# A nanobody against the dehydratase FabZ

The starting design is a nanobody that lays its CDR3 loop across helices and strands of β-hydroxyacyl-(acyl-carrier-protein) dehydratase FabZ, an enzyme of bacterial fatty acid synthesis. Nothing here is measured: all structures and outcomes are computed. Residues are numbered sequentially along each chain, without an antibody scheme.

Target: MQLEYFQMVDRITDLDVGKRTITVESQVPETSTVFEGHFPGYPLMPGVLLTETMAQTSGWLLIALLKFERMPFLASVKEAKMRDFVKPGELLTINASLVHDGSGFAVTDANVRIGGKLKCNATLTFRHTPFPHPDLRVHMEAMAKRIGFPEQAIAHD

Starting design: QVQLVESGGGLVQAGGSLTLSCVASGRTLSTYSMGWFRQAPGKEREFVAAIRLSTGKTNYADSVKGRFTISRDDAKNTVYLQMNSLKPEETAVYYCAAVDLGALYIFSGARIYWGQGTQVTVSS

Co-folded model of the target and the binder:
């Protein structure tokens, strides 16, 4: 993860289009300018960055289910629960699943775990639209390859 | 923020050629894709061409491949669209557009910057 750049997803460890689920693994850095401010002497991952991590994980699931033909954009976060602290150097497992879709919207449930212990969870709603720019689709496909999407999960060029 | 100014629009006869320019100002645009959309009266805005400033790779709408060429001058922060063999159906307002492809929080929103547009009229 590079927190200053909002790079929250390191690699996909599982993507199941049939079950509509994704698992991501992300390494919290040992040092970051975020930890210098949040909090001096007691560095913790901000809840807003954990929410962004769950949103990016959900977005990767949704774009795969949409076959990269539509772009999901986060519309709302519901019932975000920060249950335990996340510290520098910890290895995160992030899960997301599709709960419901319809009328150009999709709802996901997502959670963050460390060593199987639940750290936080949320329900997220996305609106999906056609790609507003075709180079955005090209970029998203290239990024999917870098984080470990299998070739067959990326839409054909 | 990014500001885009188009120039080079005008009246041209069918089969003729025209070059559009888009000057960008503001931030460094190395992670951006810059290009052109057009909107004919009563139609939706459509993609024409783009160039990715980090790689120089291009993307063209099928309707313009082989006739239009996009290029750049990085020293002037300018993107050019050379339009050859123009057809009356290509009469439209042409908009310069820029999108930041370096933003990794893209599921939270993609910002496209738009110019004011320049009119291209192709007479038969």
């Amino acid at each position: 993860m590079q927190l200053e750049y909002f790079q929250m997803v390191d690699r996909i460890t599982d993507l199941d289009v049939g079950k509509r689920t994704i698992t991501v693994e992300s390494q919290v850095p040992e040092t970051s300018t975020v930890f210098e401010g949040h909090f001096p002497g007691y560095p913790l991952m901000p809840g807003v960055l954990l929410t962004e991590t769950m949103a990016q994980t959900s977005g990767w699931l949704l774009i795969a289910l949409l076959k990269f033909e539509r772009m999901p954009f986060l519309a709302s976060v519901k019932e975000a629960k920060m249950r335990d602290f996340v510290k520098p150097g910890e290895l995160l497992t992030i899960n997301a699943s599709l709960v419901h879709d319809g009328s150009g919207f999709a709802v996901t449930d997502a959670n963050v775990r460390i060593g199987g212990k639940l750290k936080c969870n949320a329900t997220l709603t996305f609106r999906h639209t056609p790609f507003p720019h075709p180079d955005l689709r090209v970029h998203m496909e290239a990024m999917a390859k870098r984080i470990g999407f299998p070739e067959q999960a990326i839409a054909h060029d | 923020q990014v500001q885009l100014v188009e120039s080079g629009g005008g009246l041209v006869q069918a089969g003729g050629s025209l070059t559009l320019s888009c000057v960008a100002s503001g931030r460094t645009l190395s992670t951006y894709s810059m290009g052109w959309f057009r909107q004919a009266p009563g139609k939706e805005r459509e993609f024409v061409a783009a160039i990715r400033l980090s790689t120089g790779k291009t993307n063209y709408a099928d309707s313009v491949k082989g006739r239009f060429t996009i290029s750049r001058d990085d020293a002037k922060n300018t993107v050019y669209l050379q339009m050859n063999s123009l057809k009356p159906e290509e009469t439209a307002v042409y908009y310069c557009a820029a999108v930041d492809l370096g933003a990794l929080y893209i599921f939270s929103g993609a910002r496209i910057y738009w110019g004011q547009g320049t009119q291209v009229t192709v007479s038969s």

In CDR3, Phe107 sits among target Gln56, Gly59, Trp60, Met71, Pro72 and Met140, and makes a main-chain hydrogen bond with target Leu74. Its neighbours Tyr105 and Ile106 rest on target Phe6 and Met140, respectively.

The rest of the interface surrounds the target's Pro132–His139 stretch, where a loop runs into a helix. Binder Ser33 and Asn59 hydrogen-bond to target Asp135, with binder Arg52 alongside, and Leu101 lies over the target's Asp135, Leu136 and His139. Binder Phe37, Phe47, Val99 and Ile112 cover target Pro132 through Pro134.

## CDR3 across the helices and strands

If we introduce Phe107Leu and Ser108Leu, the prediction is looser binding than for the starting design, our first reference. Leu107 touches target Ala55 and Leu74 but gives up the ring's broad packing and the main-chain hydrogen bond. Ser108 only grazes target Glu52, Phe73 and Leu74, and Leu108 finds no lasting partner. Loss of the ring is the likelier cause, though the mutations are not separated. Neither is kept.

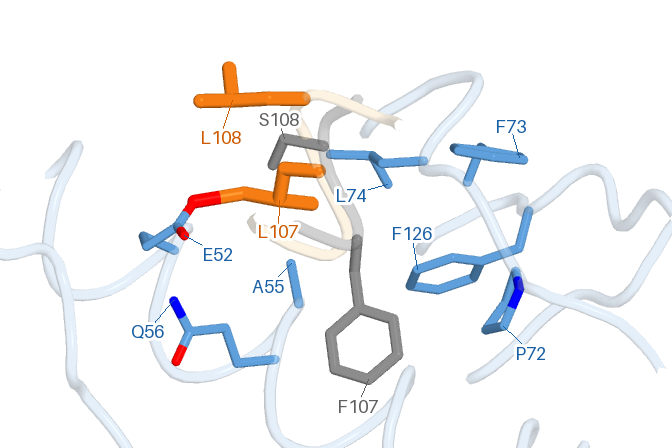
Phe107Leu and Ser108Leu, with old side chains in gray, new ones in orange, and target residues including Ala55, Phe73 and Leu74 in blue. Throughout, dashed lines are the polar contacts of just the one model drawn; a bond that most other predictions lack is treated as absent in the text.

With Ser108Asn and Gly109Ser introduced, predicted affinity falls sharply. Asn108 merely brushes target Phe73, while Ser109 presses on that ring more closely than the glycine does. Further off, binder Ser33 trades its hydrogen bond to target Asp135 for one to His133, Phe37 moves from target His133 to Pro132, and binder Glu44 gains a salt bridge to target Arg70. This suggests a shifted nanobody, perhaps because the loop needs glycine's flexibility. The reference stands.

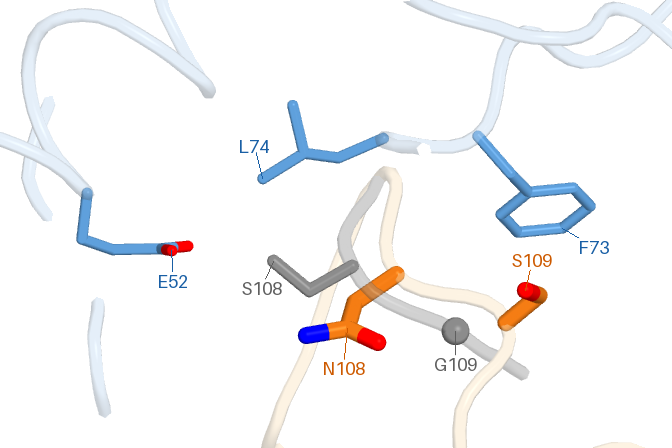
Ser108Asn and Gly109Ser beside target Glu52, Phe73 and Leu74.

For the mutant with Tyr105Asn and Ile112Arg, we'd expect binding to be far weaker than the reference's. Tyr105 on target Phe6 and Ile112 on target Pro132 both offer nonpolar surface, which is replaced here by strongly polar groups. The mutant cannot be placed reliably, so there are no new contacts to show which change matters more, and both are dropped.

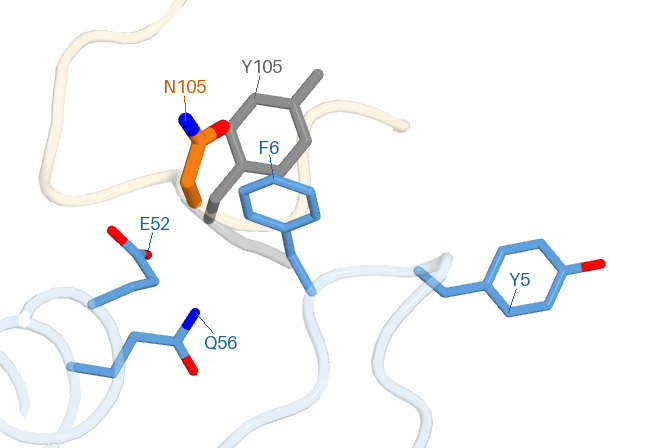
Tyr105Asn with target Tyr5, Phe6, Glu52 and Gln56.

## The helix around target Asp135

The Leu101Tyr mutant is predicted to bind much worse. In the reference, Leu101 fits against target Asp135, Leu136 and His139, and its backbone hydrogen-bonds to His139. With tyrosine, no convincing binding mode emerges. A long, rigid phenol may not fit against this helix, and leucine stays.

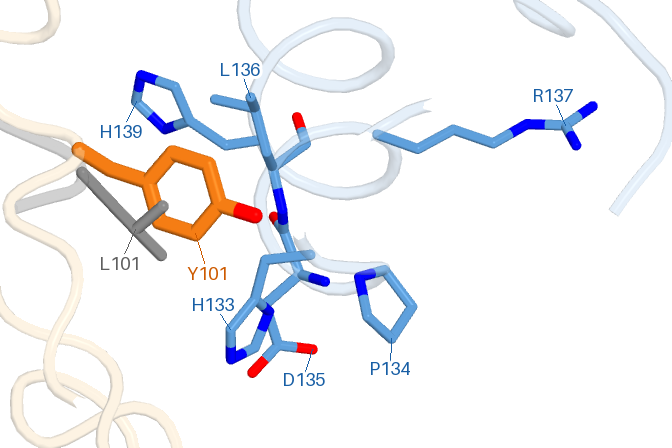
Leu101Tyr, laid onto the reference pose, near target Asp135, Leu136 and His139.

Ser33Glu is a probable impairment on this target, and by the prediction a large one. The small serine hydroxyl hydrogen-bonds to target Asp135, whereas glutamate would bring a longer, negatively charged side chain up to that carboxylate. Repulsion and crowding are reasonable inferences, although the mutant has no dependable structure to confirm them. We keep serine.

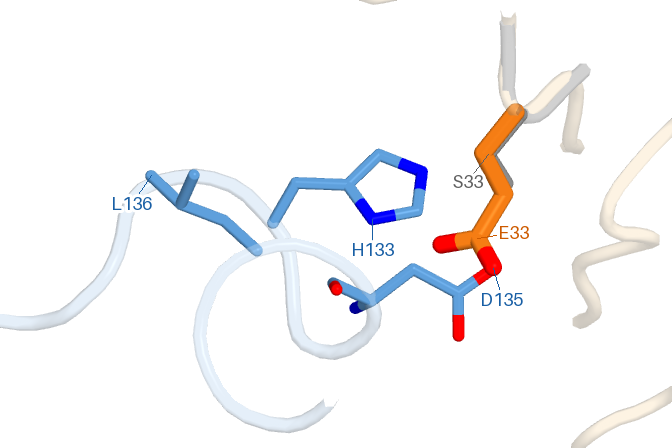
Ser33Glu, laid onto the reference pose, near target His133, Asp135 and Leu136.

Comparing Leu101Val with the reference, the predicted advantage goes to the reference by a wide margin. Valine is still hydrophobic, but it is shorter and branches nearer the backbone, so it may fail to span target Asp135, Leu136 and His139. Its placement is uncertain and it is discarded. Taken with the tyrosine result, this suggests that shape matters at position 101.

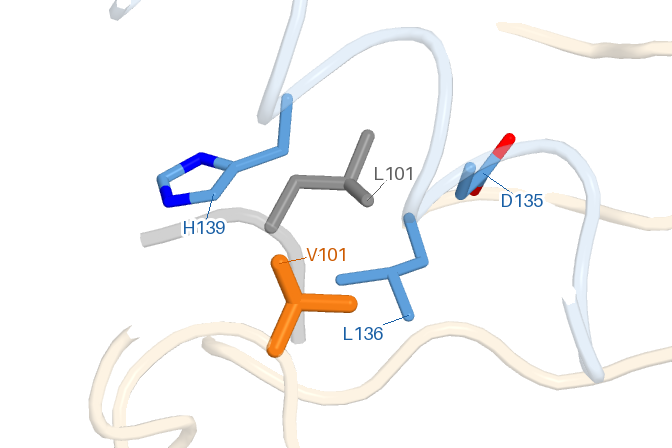
Leu101Val with target Asp135, Leu136 and His139.

If we introduce Val99Leu, we should see tighter binding, according to the prediction. Valine contacts only target His133, while leucine retains that contact and extends to Asp135 and Leu136. Binder Leu101 lets go of Asp135, but the extra reach at position 99 seems to fill the space at the start of the helix better. This mutant becomes the reference.

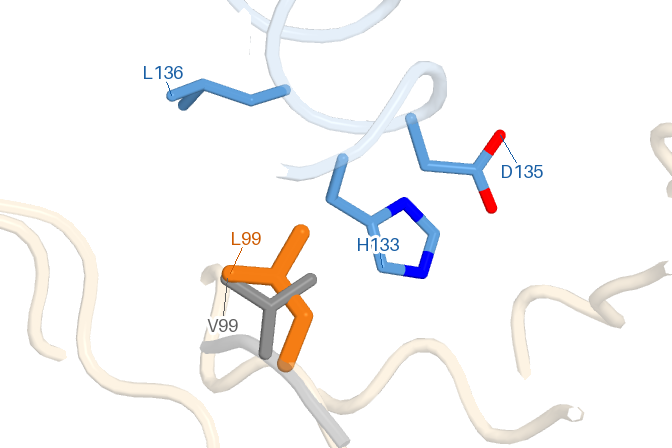
Val99Leu with target His133, Asp135 and Leu136.

## The Phe107 pocket and its surroundings

With Ala50Val and Phe107His introduced, computed affinity drops steeply. Ala50 lies at the fringe of target His133 and Asp135, and Phe107 occupies its largely nonpolar pocket, which in this reference also includes target Ile63. The mutant has no well-defined placement. Burying a polar imidazole could be costly, and so could extra bulk at position 50. Neither goes forward.

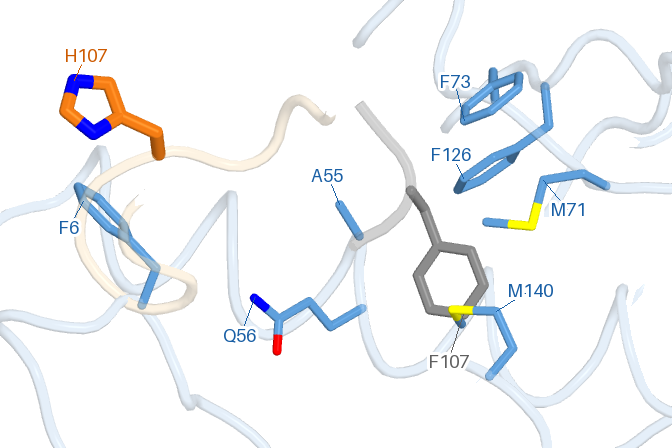
Phe107His, laid onto the reference pose, among target residues including Gln56, Met71, Phe73 and Met140.

For Tyr105Trp with Phe107Tyr, we'd expect much weaker binding than the reference's. Trp105 leaves target Phe6 for Glu52. Tyr107 retains most of the pocket and the main-chain bond to target Leu74, and hydrogen-bonds to the backbone of Trp60, but loses packing against Trp60 and Ile63. Elsewhere, binder Arg52 loses its salt bridge to target Asp135, and Asn59 comes off target Pro134. The larger side chains may together unseat the nanobody despite the added hydrogen bond. The reference is unchanged.

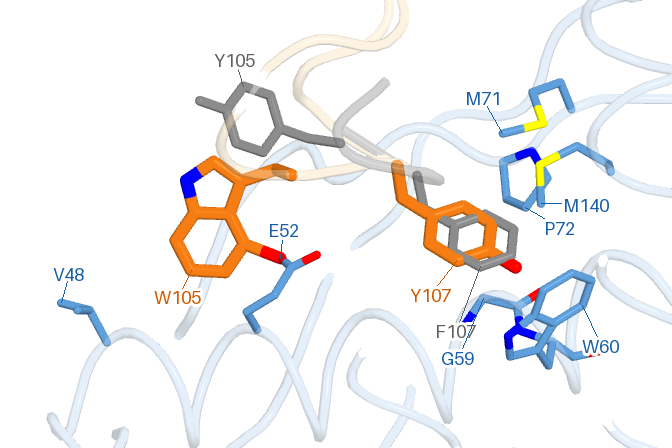
Phe107Tyr and Tyr105Trp with target residues including Glu52, Trp60, Met71 and Met140.

The mutant carrying Leu99Asn and Ser108Leu is modelled to bind far worse. Asparagine is close to leucine in size, but would put a polar amide where Leu99 covers target His133, Asp135 and Leu136. Leu108 adds bulk where serine only skims target Glu52, Phe73 and Leu74. With no trustworthy complex to inspect, either could be responsible, and both are set aside.

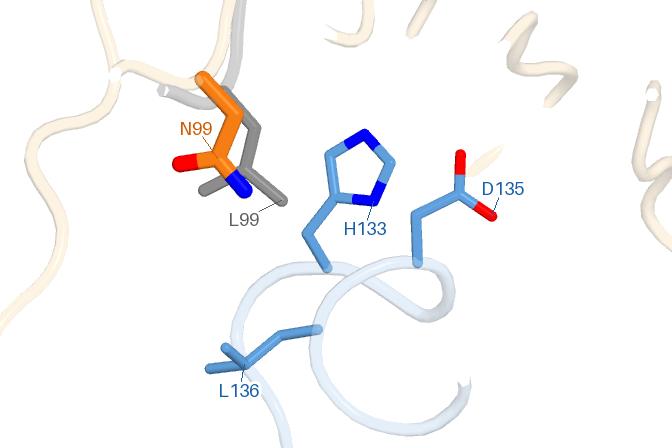
Leu99Asn, laid onto the reference pose, near target His133, Asp135 and Leu136.

Ile106Leu is a probable wash in predicted binding. Both isomers lie against target Met140 and Met143, and leucine exchanges a contact with Trp60 for one with Gln56. Flexible methionines plausibly accommodate either branching pattern. The reference retains isoleucine.

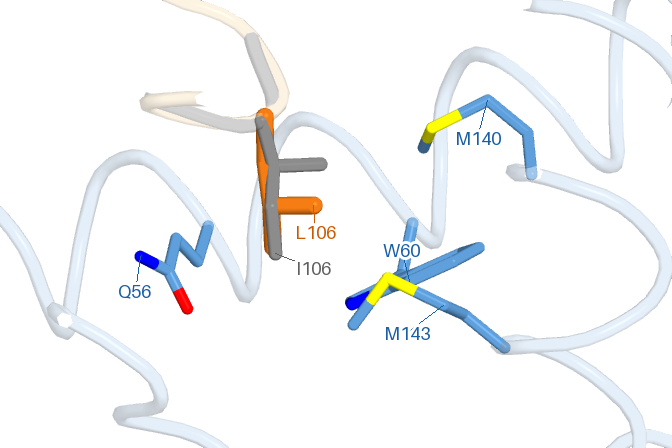
Ile106Leu with target Gln56, Trp60, Met140 and Met143.

Comparing Tyr105Arg with the reference, the predicted advantage goes to the mutant. Arginine preserves the contact with target Phe6 and adds a salt bridge to target Glu52. It appears to suit this mixed patch because its long side chain can lie against a ring while delivering a positive charge to the acid. Tyr105Arg joins Val99Leu in the reference.

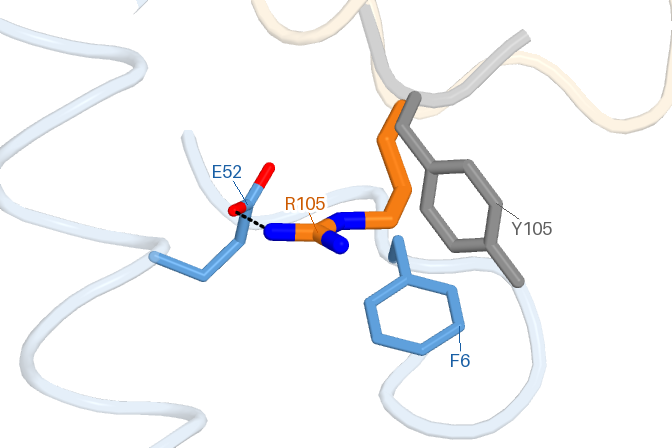
Tyr105Arg with target Phe6 and Glu52.

## CDR2 and the flank of CDR3

With Arg52Ile and Leu104Gly introduced, predicted affinity rises. Binder Ile52 still rests on target Asp135, although arginine's salt bridge is gone. Position 104 remains peripheral, with leucine near target Tyr5, Leu136 and His139, and glycine near Tyr5, Phe6 and Gln56. Binder Tyr32 now meets target Asp135 and His139, and Ser108 settles onto target Leu74, while Ile106 loses target Met143. Trimming bulk may let the loops seat better, but neither mutation can be credited alone. Both enter the reference.

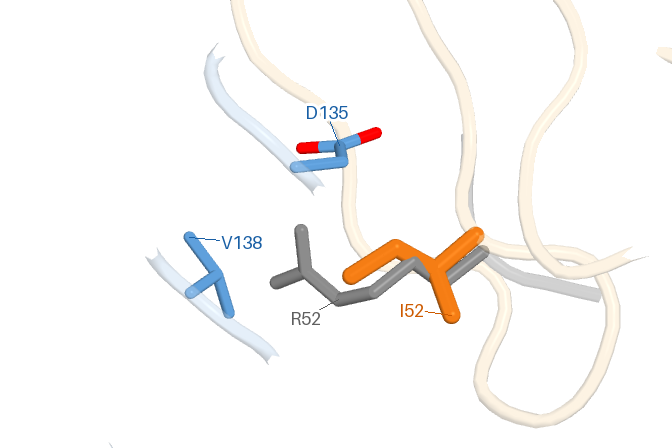
Arg52Ile with target Asp135 and Val138.

For Ala50Tyr, we'd expect binding to be far weaker than the reference's. Alanine hardly reaches the target, whereas tyrosine contacts its His133, Pro134 and Asp135 and hydrogen-bonds to Asp135. Meanwhile, binder Ser33 loses its packing against Asp135, and Asn59 its packing against Pro134. The contacts alone do not explain so large a loss, though the ring may crowd its neighbours. Alanine stays.

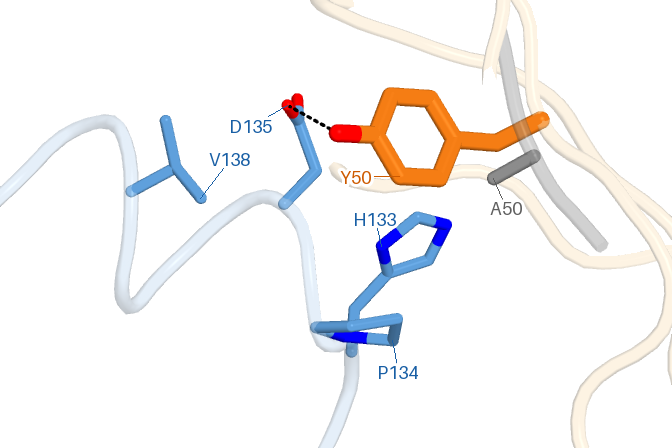
Ala50Tyr with target His133, Pro134, Asp135 and Val138.

The mutant with Leu53Trp and Arg105Tyr is predicted to bind worse. Binder position 53 makes no persistent target contact with either side chain. Tyr105 keeps target Phe6 but forfeits the salt bridge to Glu52. Binder Gly104 gains backbone hydrogen bonds to target Tyr5 and Gln56, while Tyr32 and Ser108 lose their recent packing. The lost charge pair is the likely cause, in keeping with the single Tyr105Arg mutant. Neither mutation is retained.

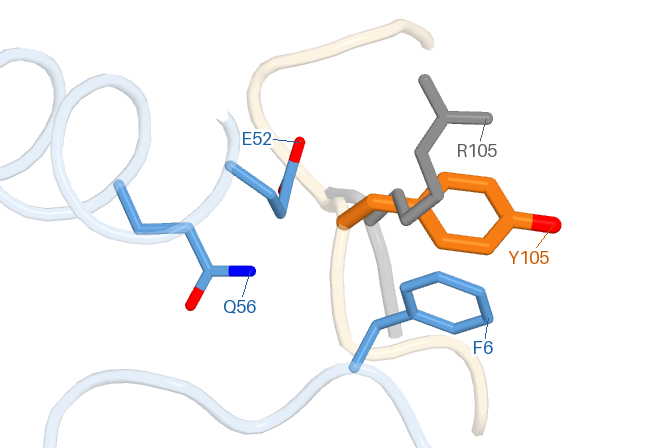
Arg105Tyr with target Phe6, Glu52 and Gln56.

## The whole interface

The best design carries Arg52Ile, Val99Leu, Leu104Gly and Tyr105Arg. It is predicted to bind far better than the start, and its interface is modelled with confidence.

Final design: QVQLVESGGGLVQAGGSLTLSCVASGRTLSTYSMGWFRQAPGKEREFVAAIILSTGKTNYADSVKGRFTISRDDAKNTVYLQMNSLKPEETAVYYCAALDLGAGRIFSGARIYWGQGTQVTVSS

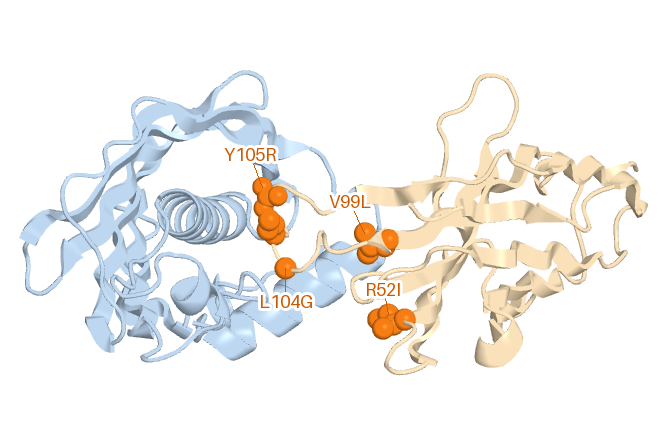
The final complex, with the target in pale blue, the binder in pale orange and the side chains that differ from the start as orange spheres.

The predictions favor a binder anchored by phenylalanine at 107, with its ring in the pocket around target Trp60, Met71 and Met140 and its backbone paired with target Leu74. Leucine, histidine and tyrosine all fare worse there, though always alongside another mutation. Position 105 is best served by arginine, which engages both target Phe6 and Glu52, and position 106 accepts isoleucine or leucine against target Met140.

Along target Pro132–His139, the predictions favor leucine at binder positions 99 and 101, a small hydrogen-bonding serine at 33 and a small residue at 50. Binder Tyr32, Phe37, Phe47, Asn59 and Ile112 complete the cover. Isoleucine at 52 and glycine at 104 are favored as a pair, and nothing tried improves on Ser108 and Gly109.

They argue against an acid facing target Asp135, an aromatic ring at binder position 50, a shorter or bulkier side chain at 101 and, less directly, polar replacements at 99, 107 and 112. New hydrogen bonds should be treated with caution when they come at the cost of existing packing.